The target is a fimbrial isopeptide formation D2 domain-containing protein from Bacillota.

Target sequence: MALINKLDNTASVTYGGNPINSNAVSTVLLLAPTLLKAVDKLTASIGDTLTYTVTVTNVGLNALTNLPFTDTIPAGATFVAGSFTVNGAAATPTVTSNTLTYTIPNIASLGTASIQFQVKVVGGTT

Starting minibinder: SNLTPADEHAQFLMERRRYLLRMMLASMDLSDPEQRREWEEIKQLFRERFREFLEHAQAGGHPLRMTMEEYLAEFERIIAEVDAAQ

All structures and binding effects here are computed rather than measured, so they may be mistaken.

## Step 1: Tyr19 and His62

What do the binder changes Tyr19→Phe and His62→Phe mean for target engagement?

Prediction: Probably little difference, so the starting design stays.

In a binder loop, His62 lies against the target's Leu36, Lys37 and Ala38 and hydrogen-bonds to its Thr55. Phenylalanine gives up that bond but adds packing against target Thr53 and Thr55. In the binder's first helix, position 19 loses a faint contact with target Lys6, and Leu20 leaves target Leu61.

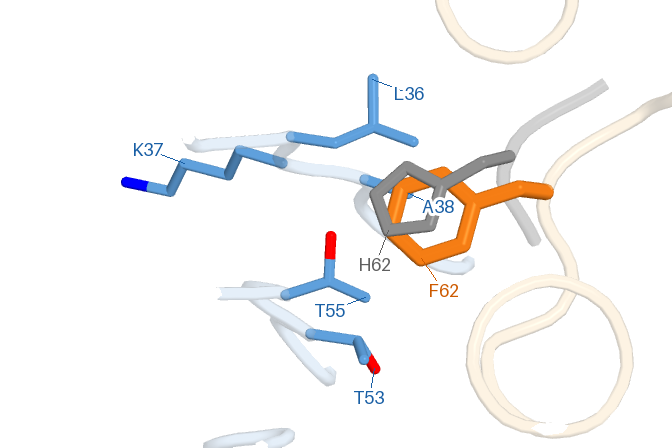
His62→Phe, with the old side chain gray, the new one orange, and target Leu36, Lys37, Ala38, Thr53 and Thr55 blue. Here and below, any dashes link polar atoms that lie close in one sampled model; the text goes by what most predictions agree on, which may be fewer bonds.

## Step 2: Met23 and His62

Is the variant with Met23→Glu and His62→Phe a poorer binder than the starting design?

Prediction: No, it is expected to bind better, and both changes carry forward.

Phe62 again spreads across the target's strands, where leucine, alanine and threonine methyl groups suit a nonpolar ring. Glu23 grazes target Ala2 and Leu3, whereas Met23 had no lasting contact, and binder Leu20 now reaches Leu3 too. Since step 1 also had Phe62, the accompanying change seems to matter.

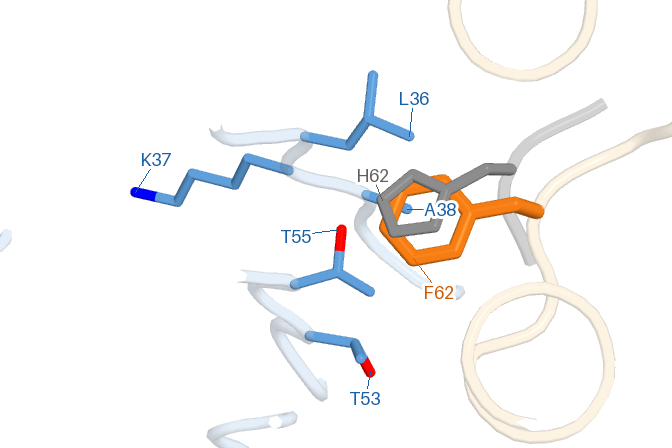
His62→Phe beside target Leu36, Lys37, Ala38, Thr53 and Thr55.

## Step 3: Glu23 and His56

If the binder carried Glu23→Lys and His56→Asp, would binding get stronger?

Prediction: No, modelled binding weakens sharply.

His56, in the binder's second helix, rests on target Thr112, Ala113 and Ser114, hydrogen-bonding to Ser114 and the Thr112 backbone. The shorter, charged aspartate keeps only the packing on Thr112. That loss is a plausible cause, though Lys23 also gives up its light touch on the target.

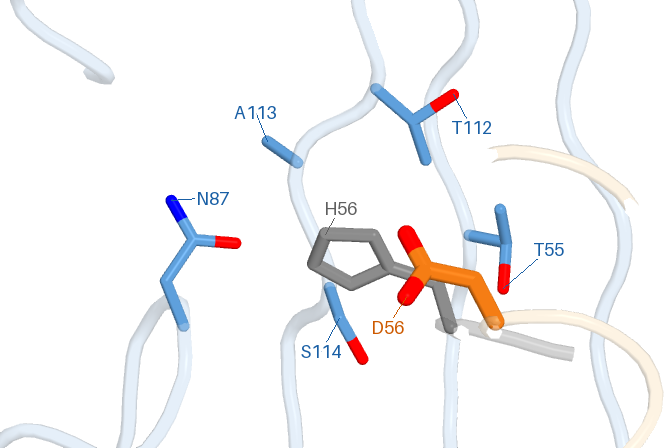
His56→Asp beside target Thr112, Ala113 and Ser114.

## Step 4: Phe12 and Arg17

Would a variant with Phe12→Val and Arg17→His outcompete the best design so far?

Prediction: No, it is expected to lose by a wide margin.

Binder Arg17 hydrogen-bonds to the backbone of target Leu110, and binder Phe12 brushes target Thr34 and Val59. Both replacements have less reach, but the variant cannot be placed reliably on the target, so its contacts are unknown.

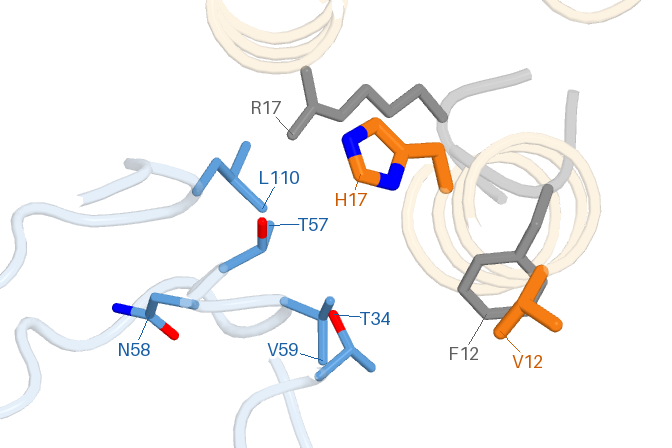
Phe12→Val and Arg17→His with target Thr34, Val59 and Leu110.

## Step 5: Phe46 and Arg49

How would Phe46→His and Arg49→Lys affect target engagement?

Prediction: Probably much weaker engagement.

Both new side chains still lean on target Leu110. However, the more polar His46 loses phenylalanine's contact with target Leu61, and Lys49 loses arginine's hydrogen bond to the backbone of target Ser109. Keeping the positive charge does not preserve that bond, and either loss could contribute.

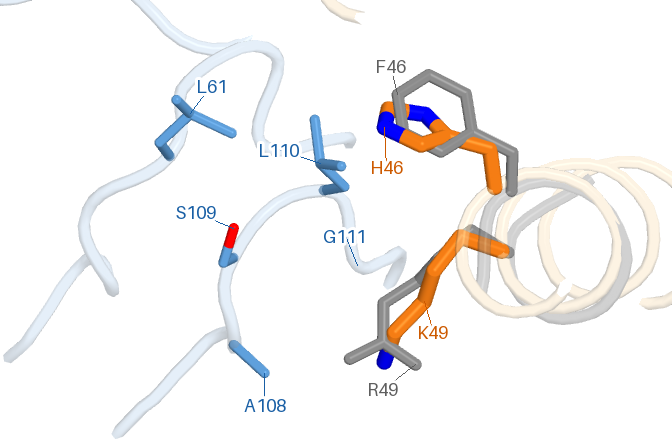
Phe46→His and Arg49→Lys with target Leu61, Ser109 and Leu110.

## Step 6: Tyr19 and Arg49

Do Tyr19→Thr and Arg49→Asn make a poorer binder than the best design so far?

Prediction: Yes, a far poorer one in the model.

Tyr19 sits against target Leu3, while Arg49 reaches target Ser109 and Leu110. Asparagine may be too short to do arginine's job, though no dependable bound structure emerges to check this.

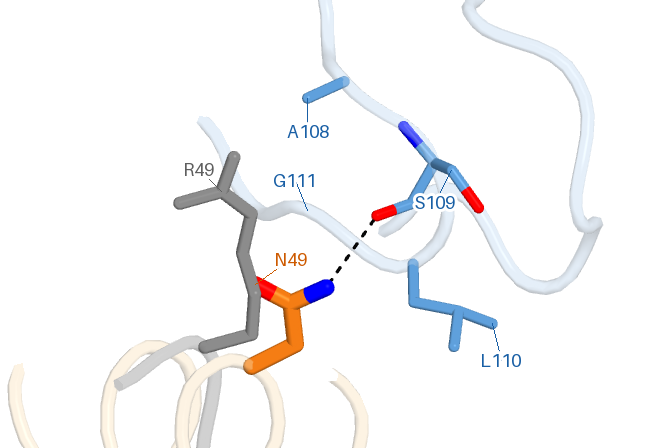
Arg49→Asn beside the target loop from Ala108 to Gly111.

## Step 7: Leu13 and His56

With Leu13→Met and His56→Ser, would the binder hold on more tightly?

Prediction: No, its computed hold is far weaker.

Met13 keeps leucine's contact with target Thr57. Ser56 only skims target Thr55 and Thr112, without histidine's hydrogen bonds, and binder Glu52 loses its bond to the Thr112 backbone. As in step 3, a small polar side chain seems a poor substitute for the ring.

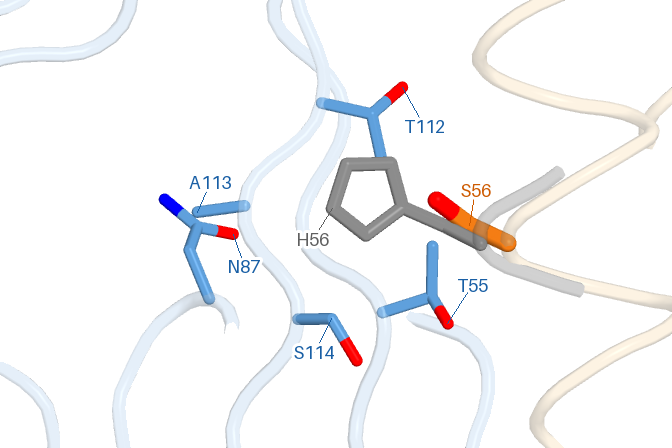
His56→Ser with target Thr55, Thr112, Ala113 and Ser114.

## Step 8: Glu52 and Phe62

Would a variant with Glu52→Leu and Phe62→His beat the best design so far to the target?

Prediction: No, it would plausibly lose.

Leu52 trades a hydrogen bond to the backbone of target Thr112 for packing on that residue and neighbouring Gly111. His62 regains its bond to target Thr55 but no longer covers target Thr53. The result fits a preference for phenylalanine at 62, without separating the two changes.

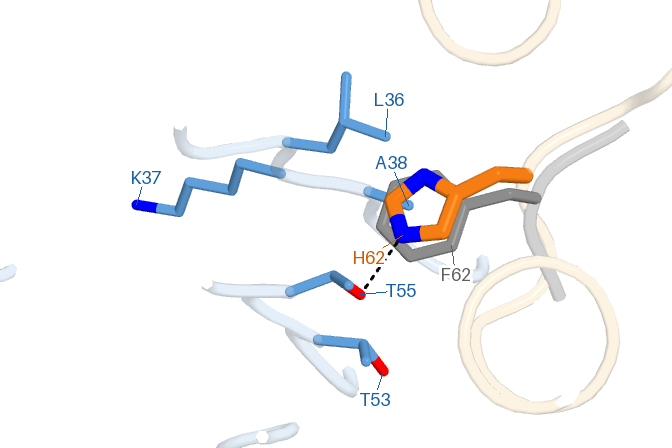
Phe62→His beside target Leu36, Ala38, Thr53 and Thr55.

## Step 9: Tyr19 and Phe62

What happens to engagement with Tyr19→Gln and Phe62→Tyr?

Prediction: Probably about the same engagement, and neither change is kept.

Gln19 takes over tyrosine's contact with target Leu3. Tyr62 preserves the ring's packing and adds hydrogen bonds to the target's Thr55 and its backbone at Leu36 and Thr53. Those bonds may only repay the cost of taking a hydroxyl out of water.

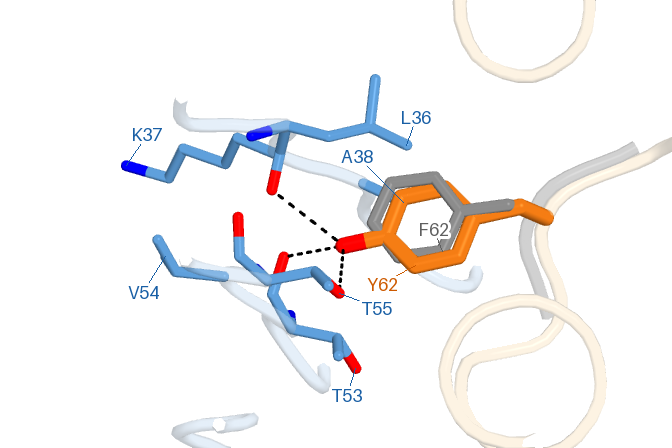
Phe62→Tyr with target Leu36 to Ala38 and Thr53 to Thr55.

## Step 10: Arg17 and Tyr19

Is the variant with Arg17→Val and Tyr19→Leu a poorer binder than the best design so far?

Prediction: Yes, its expected binding is much poorer.

A valine side chain cannot make arginine's hydrogen bond to the backbone of target Leu110, which may explain the drop. Whether Leu19 replaces tyrosine against target Leu3 is unclear, because the modelled complex is too uncertain.

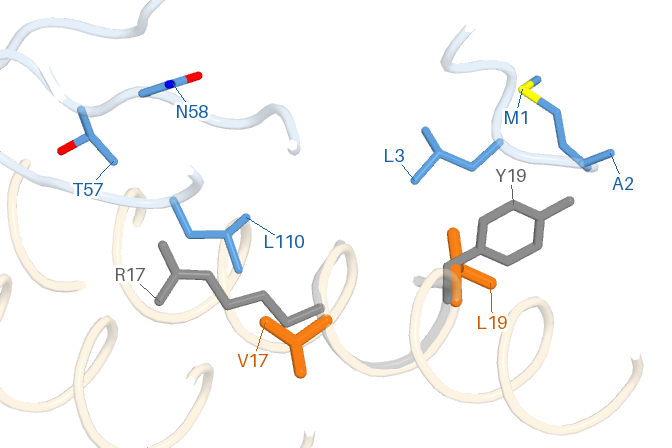
Arg17→Val and Tyr19→Leu, laid onto the earlier design's pose, with target Leu3, Thr57 and Leu110.

## Step 11: Phe12 and Gly60

Would binding strengthen if the binder carried Phe12→His and Gly60→Gln?

Prediction: No, it is expected to weaken greatly.

Gly60, at the end of the second helix, lies just within reach of target Ala38, Thr53 and Gln116, so glutamine might crowd them. Histidine makes the ring near target Val59 more polar. Both explanations are tentative, as the variant finds no convincing placement.

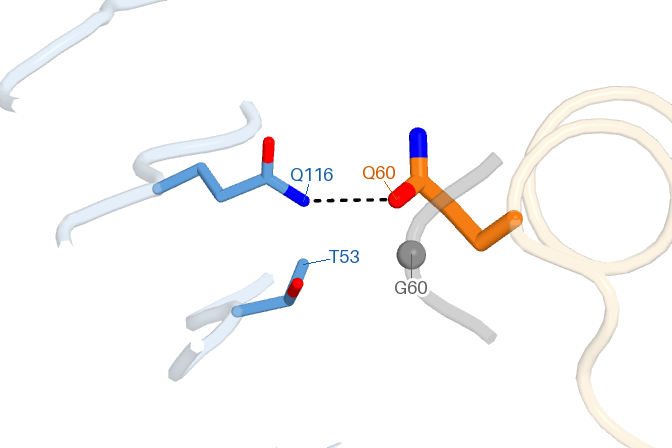
Gly60→Gln near target Thr53 and Gln116.

## Step 12: His9 and Arg49

What would His9→Tyr and Arg49→Glu do to engagement?

Prediction: Probably weaken it severely.

His9 hydrogen-bonds to target Thr34 and touches target Leu36, and tyrosine needs more room. Glutamate cannot donate the hydrogen bond that Arg49 offers the backbone of target Ser109. With no trustworthy structure for the variant, either change could be responsible.

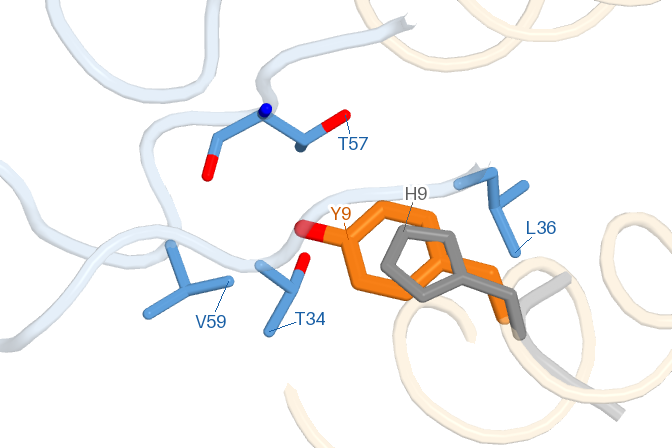
His9→Tyr, superimposed on the earlier design's pose, with target Thr34, Leu36, Thr57 and Val59.

## Step 13: His56 and Phe62

Do His56→Gln and Phe62→Pro give a poorer binder than the best design so far?

Prediction: Yes, computed binding is far poorer.

Gln56 still touches target Thr112 and Ser114 but hydrogen-bonds to neither. Pro62 abandons the whole target patch that phenylalanine covered around Leu36 and Thr55. Weakening neighbouring anchors together may account for the size of the drop.

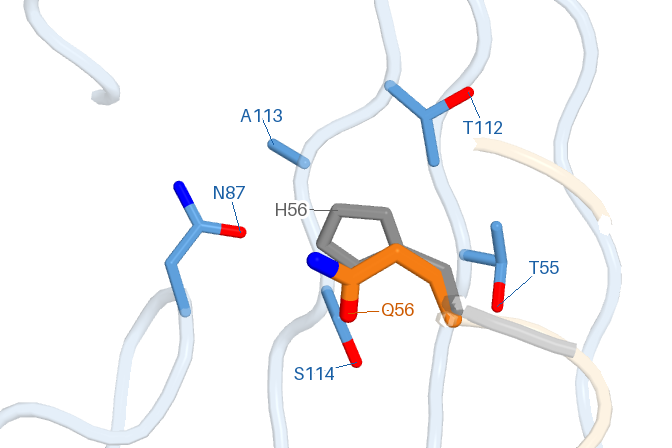
His56→Gln beside target Thr112, Ala113 and Ser114.

## Step 14: Glu52 and Phe62

If the binder had Glu52→Gln and Phe62→Ile, would it bind more strongly?

Prediction: No, modelled binding weakens.

Gln52 retains the hydrogen bond to the backbone of target Thr112. Ile62 keeps the target's Leu36 and Ala38 but misses its Lys37, Thr53 and Thr55. This suggests that the patch favors a broad, flat ring over a branched hydrophobic side chain.

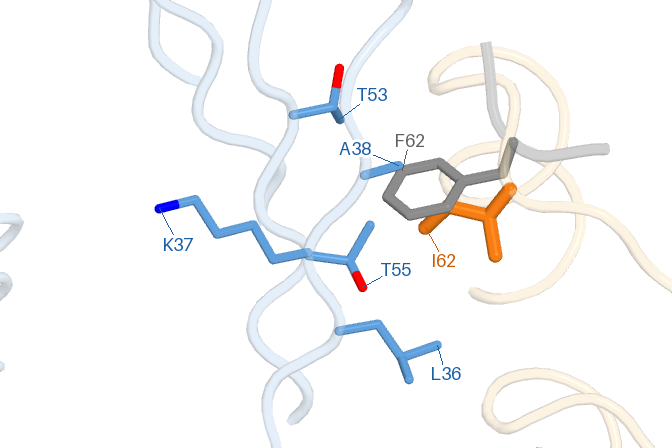
Phe62→Ile with target Leu36, Lys37, Ala38, Thr53 and Thr55.

## Step 15: Leu20 and Arg49

Would a variant with Leu20→Tyr and Arg49→Tyr outcompete the best design so far?

Prediction: No, it would plausibly fall far behind.

Leu20 nestles against target Leu3 and Leu61, and Arg49 bonds to the backbone of target Ser109. Bulky, stiff tyrosines may fit these sites poorly, although the variant's position is too doubtful to reveal new contacts.

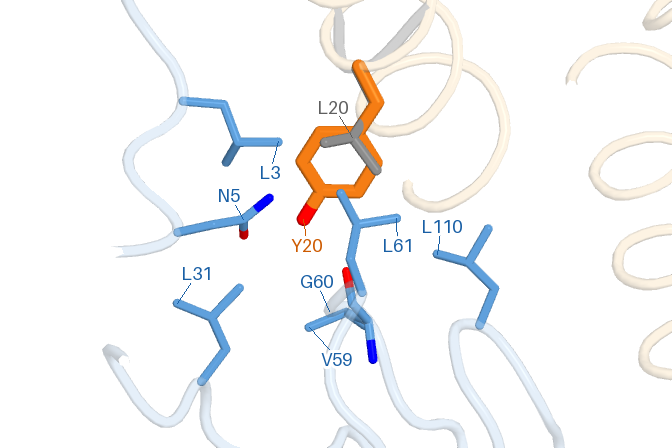
Leu20→Tyr, overlaid on the earlier design's pose, with target Leu3, Leu31, Leu61 and Leu110.

## Step 16: His9 and Tyr19

How does engagement respond to His9→Val and Tyr19→Gln?

Prediction: It probably strengthens, and both changes carry forward.

Val9 keeps the contact with target Leu36 but drops histidine's hydrogen bond to target Thr34, while position 19 lets go of target Leu3. These losses do not explain the gain. A compact nonpolar valine may suit Leu36, but it is never tested alone.

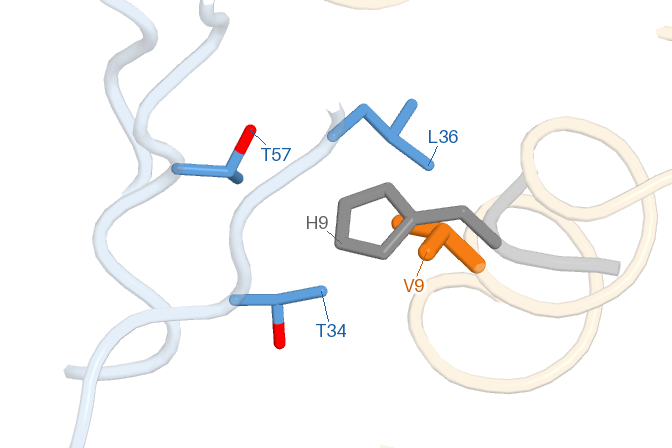
His9→Val beside target Thr34, Leu36 and Thr57.

## Step 17: Arg17 and Met24

Is the variant with Arg17→Leu and Met24→Trp a poorer binder than the best design so far?

Prediction: Yes, it is expected to bind less well.

Met24 only grazed target Leu61, whereas Trp24 lies against target Met1 and Leu3. Leu17 touches target Leu110 but cannot replace arginine's bond to its backbone. The added nonpolar contact may be worth less than that bond.

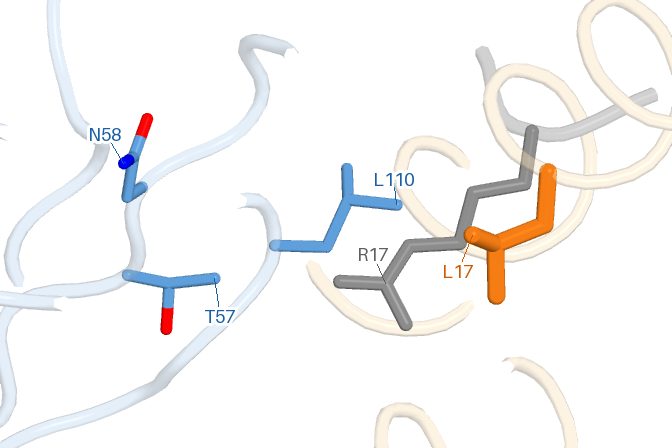
Arg17→Leu with target Thr57, Asn58 and Leu110.

## Step 18: Arg16 and Ala57

If the binder carried Arg16→Asn and Ala57→Val, would binding get stronger?

Prediction: Yes, modelled binding strengthens, and both changes are kept.

Arg16 merely brushed target Val59, while the shorter Asn16 hydrogen-bonds to its backbone. Val57 just reaches target Leu36, where alanine made no lasting contact. Either could help, and the pair comes out ahead even though binder Glu52 loses its bond to target Thr112.

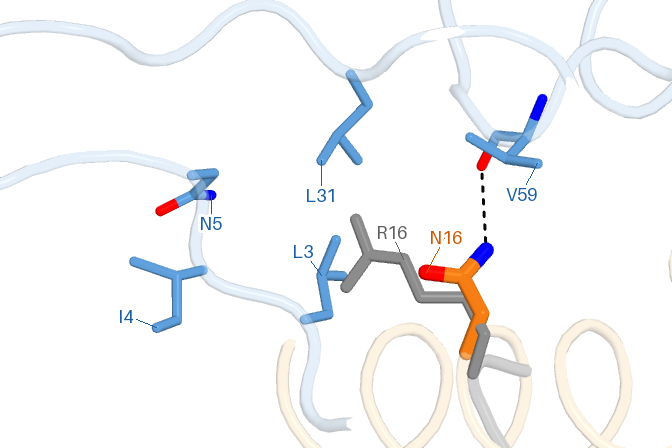
Arg16→Asn with target Leu3, Asn5, Leu31 and Val59.

## What this target wants

The best design overall carries His9→Val, Arg16→Asn, Tyr19→Gln, Met23→Glu, Ala57→Val and His62→Phe. It is predicted to bind far better than the start, with a confidently modelled interface.

Final sequence: SNLTPADEVAQFLMENRRQLLREMLASMDLSDPEQRREWEEIKQLFRERFREFLEHVQAGGFPLRMTMEEYLAEFERIIAEVDAAQ

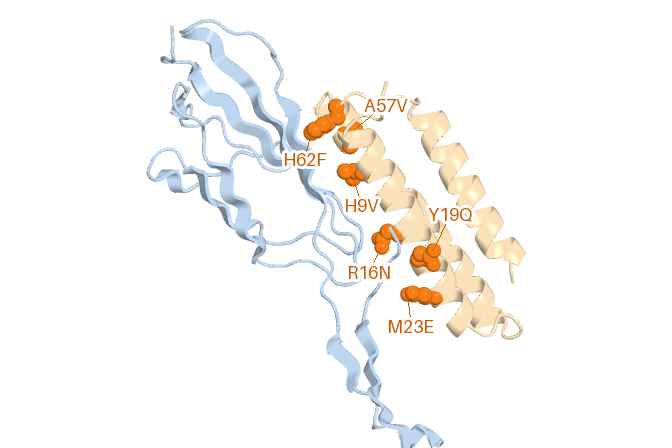
The whole final complex, with the target pale blue, the binder pale orange and side chains that differ from the start as orange spheres.

The predictions favor nonpolar cover over the target's strands. Binder Val9, Leu13 and Phe53 cover the area around target Leu36 and Thr57, and Phe12 meets target Met1, Thr34 and Val59. Binder position 62 does best with a broad aromatic ring, either phenylalanine or apparently tyrosine. Binder Leu20 and Phe46 extend the nonpolar surface to Leu61 in a target loop.

They also favor side chains of suitable length to hydrogen-bond with the target's backbone: binder Asn16 to target Val59, Arg17 to Leu110, Arg49 to Ser109, and His56 to Thr112. His56 bonds to target Ser114 as well. Binder position 19 appears more tolerant, and the bond from Glu52 seems dispensable.

The predictions argue against replacing the binder's Arg17, Arg49, His56 or Phe12, or removing the aromatic ring at 62, since every such variant fares worse. Added bulk at 20 or 60 and a polar ring at 46 look risky on thinner evidence. Because all changes come in pairs, each of these preferences remains an inference.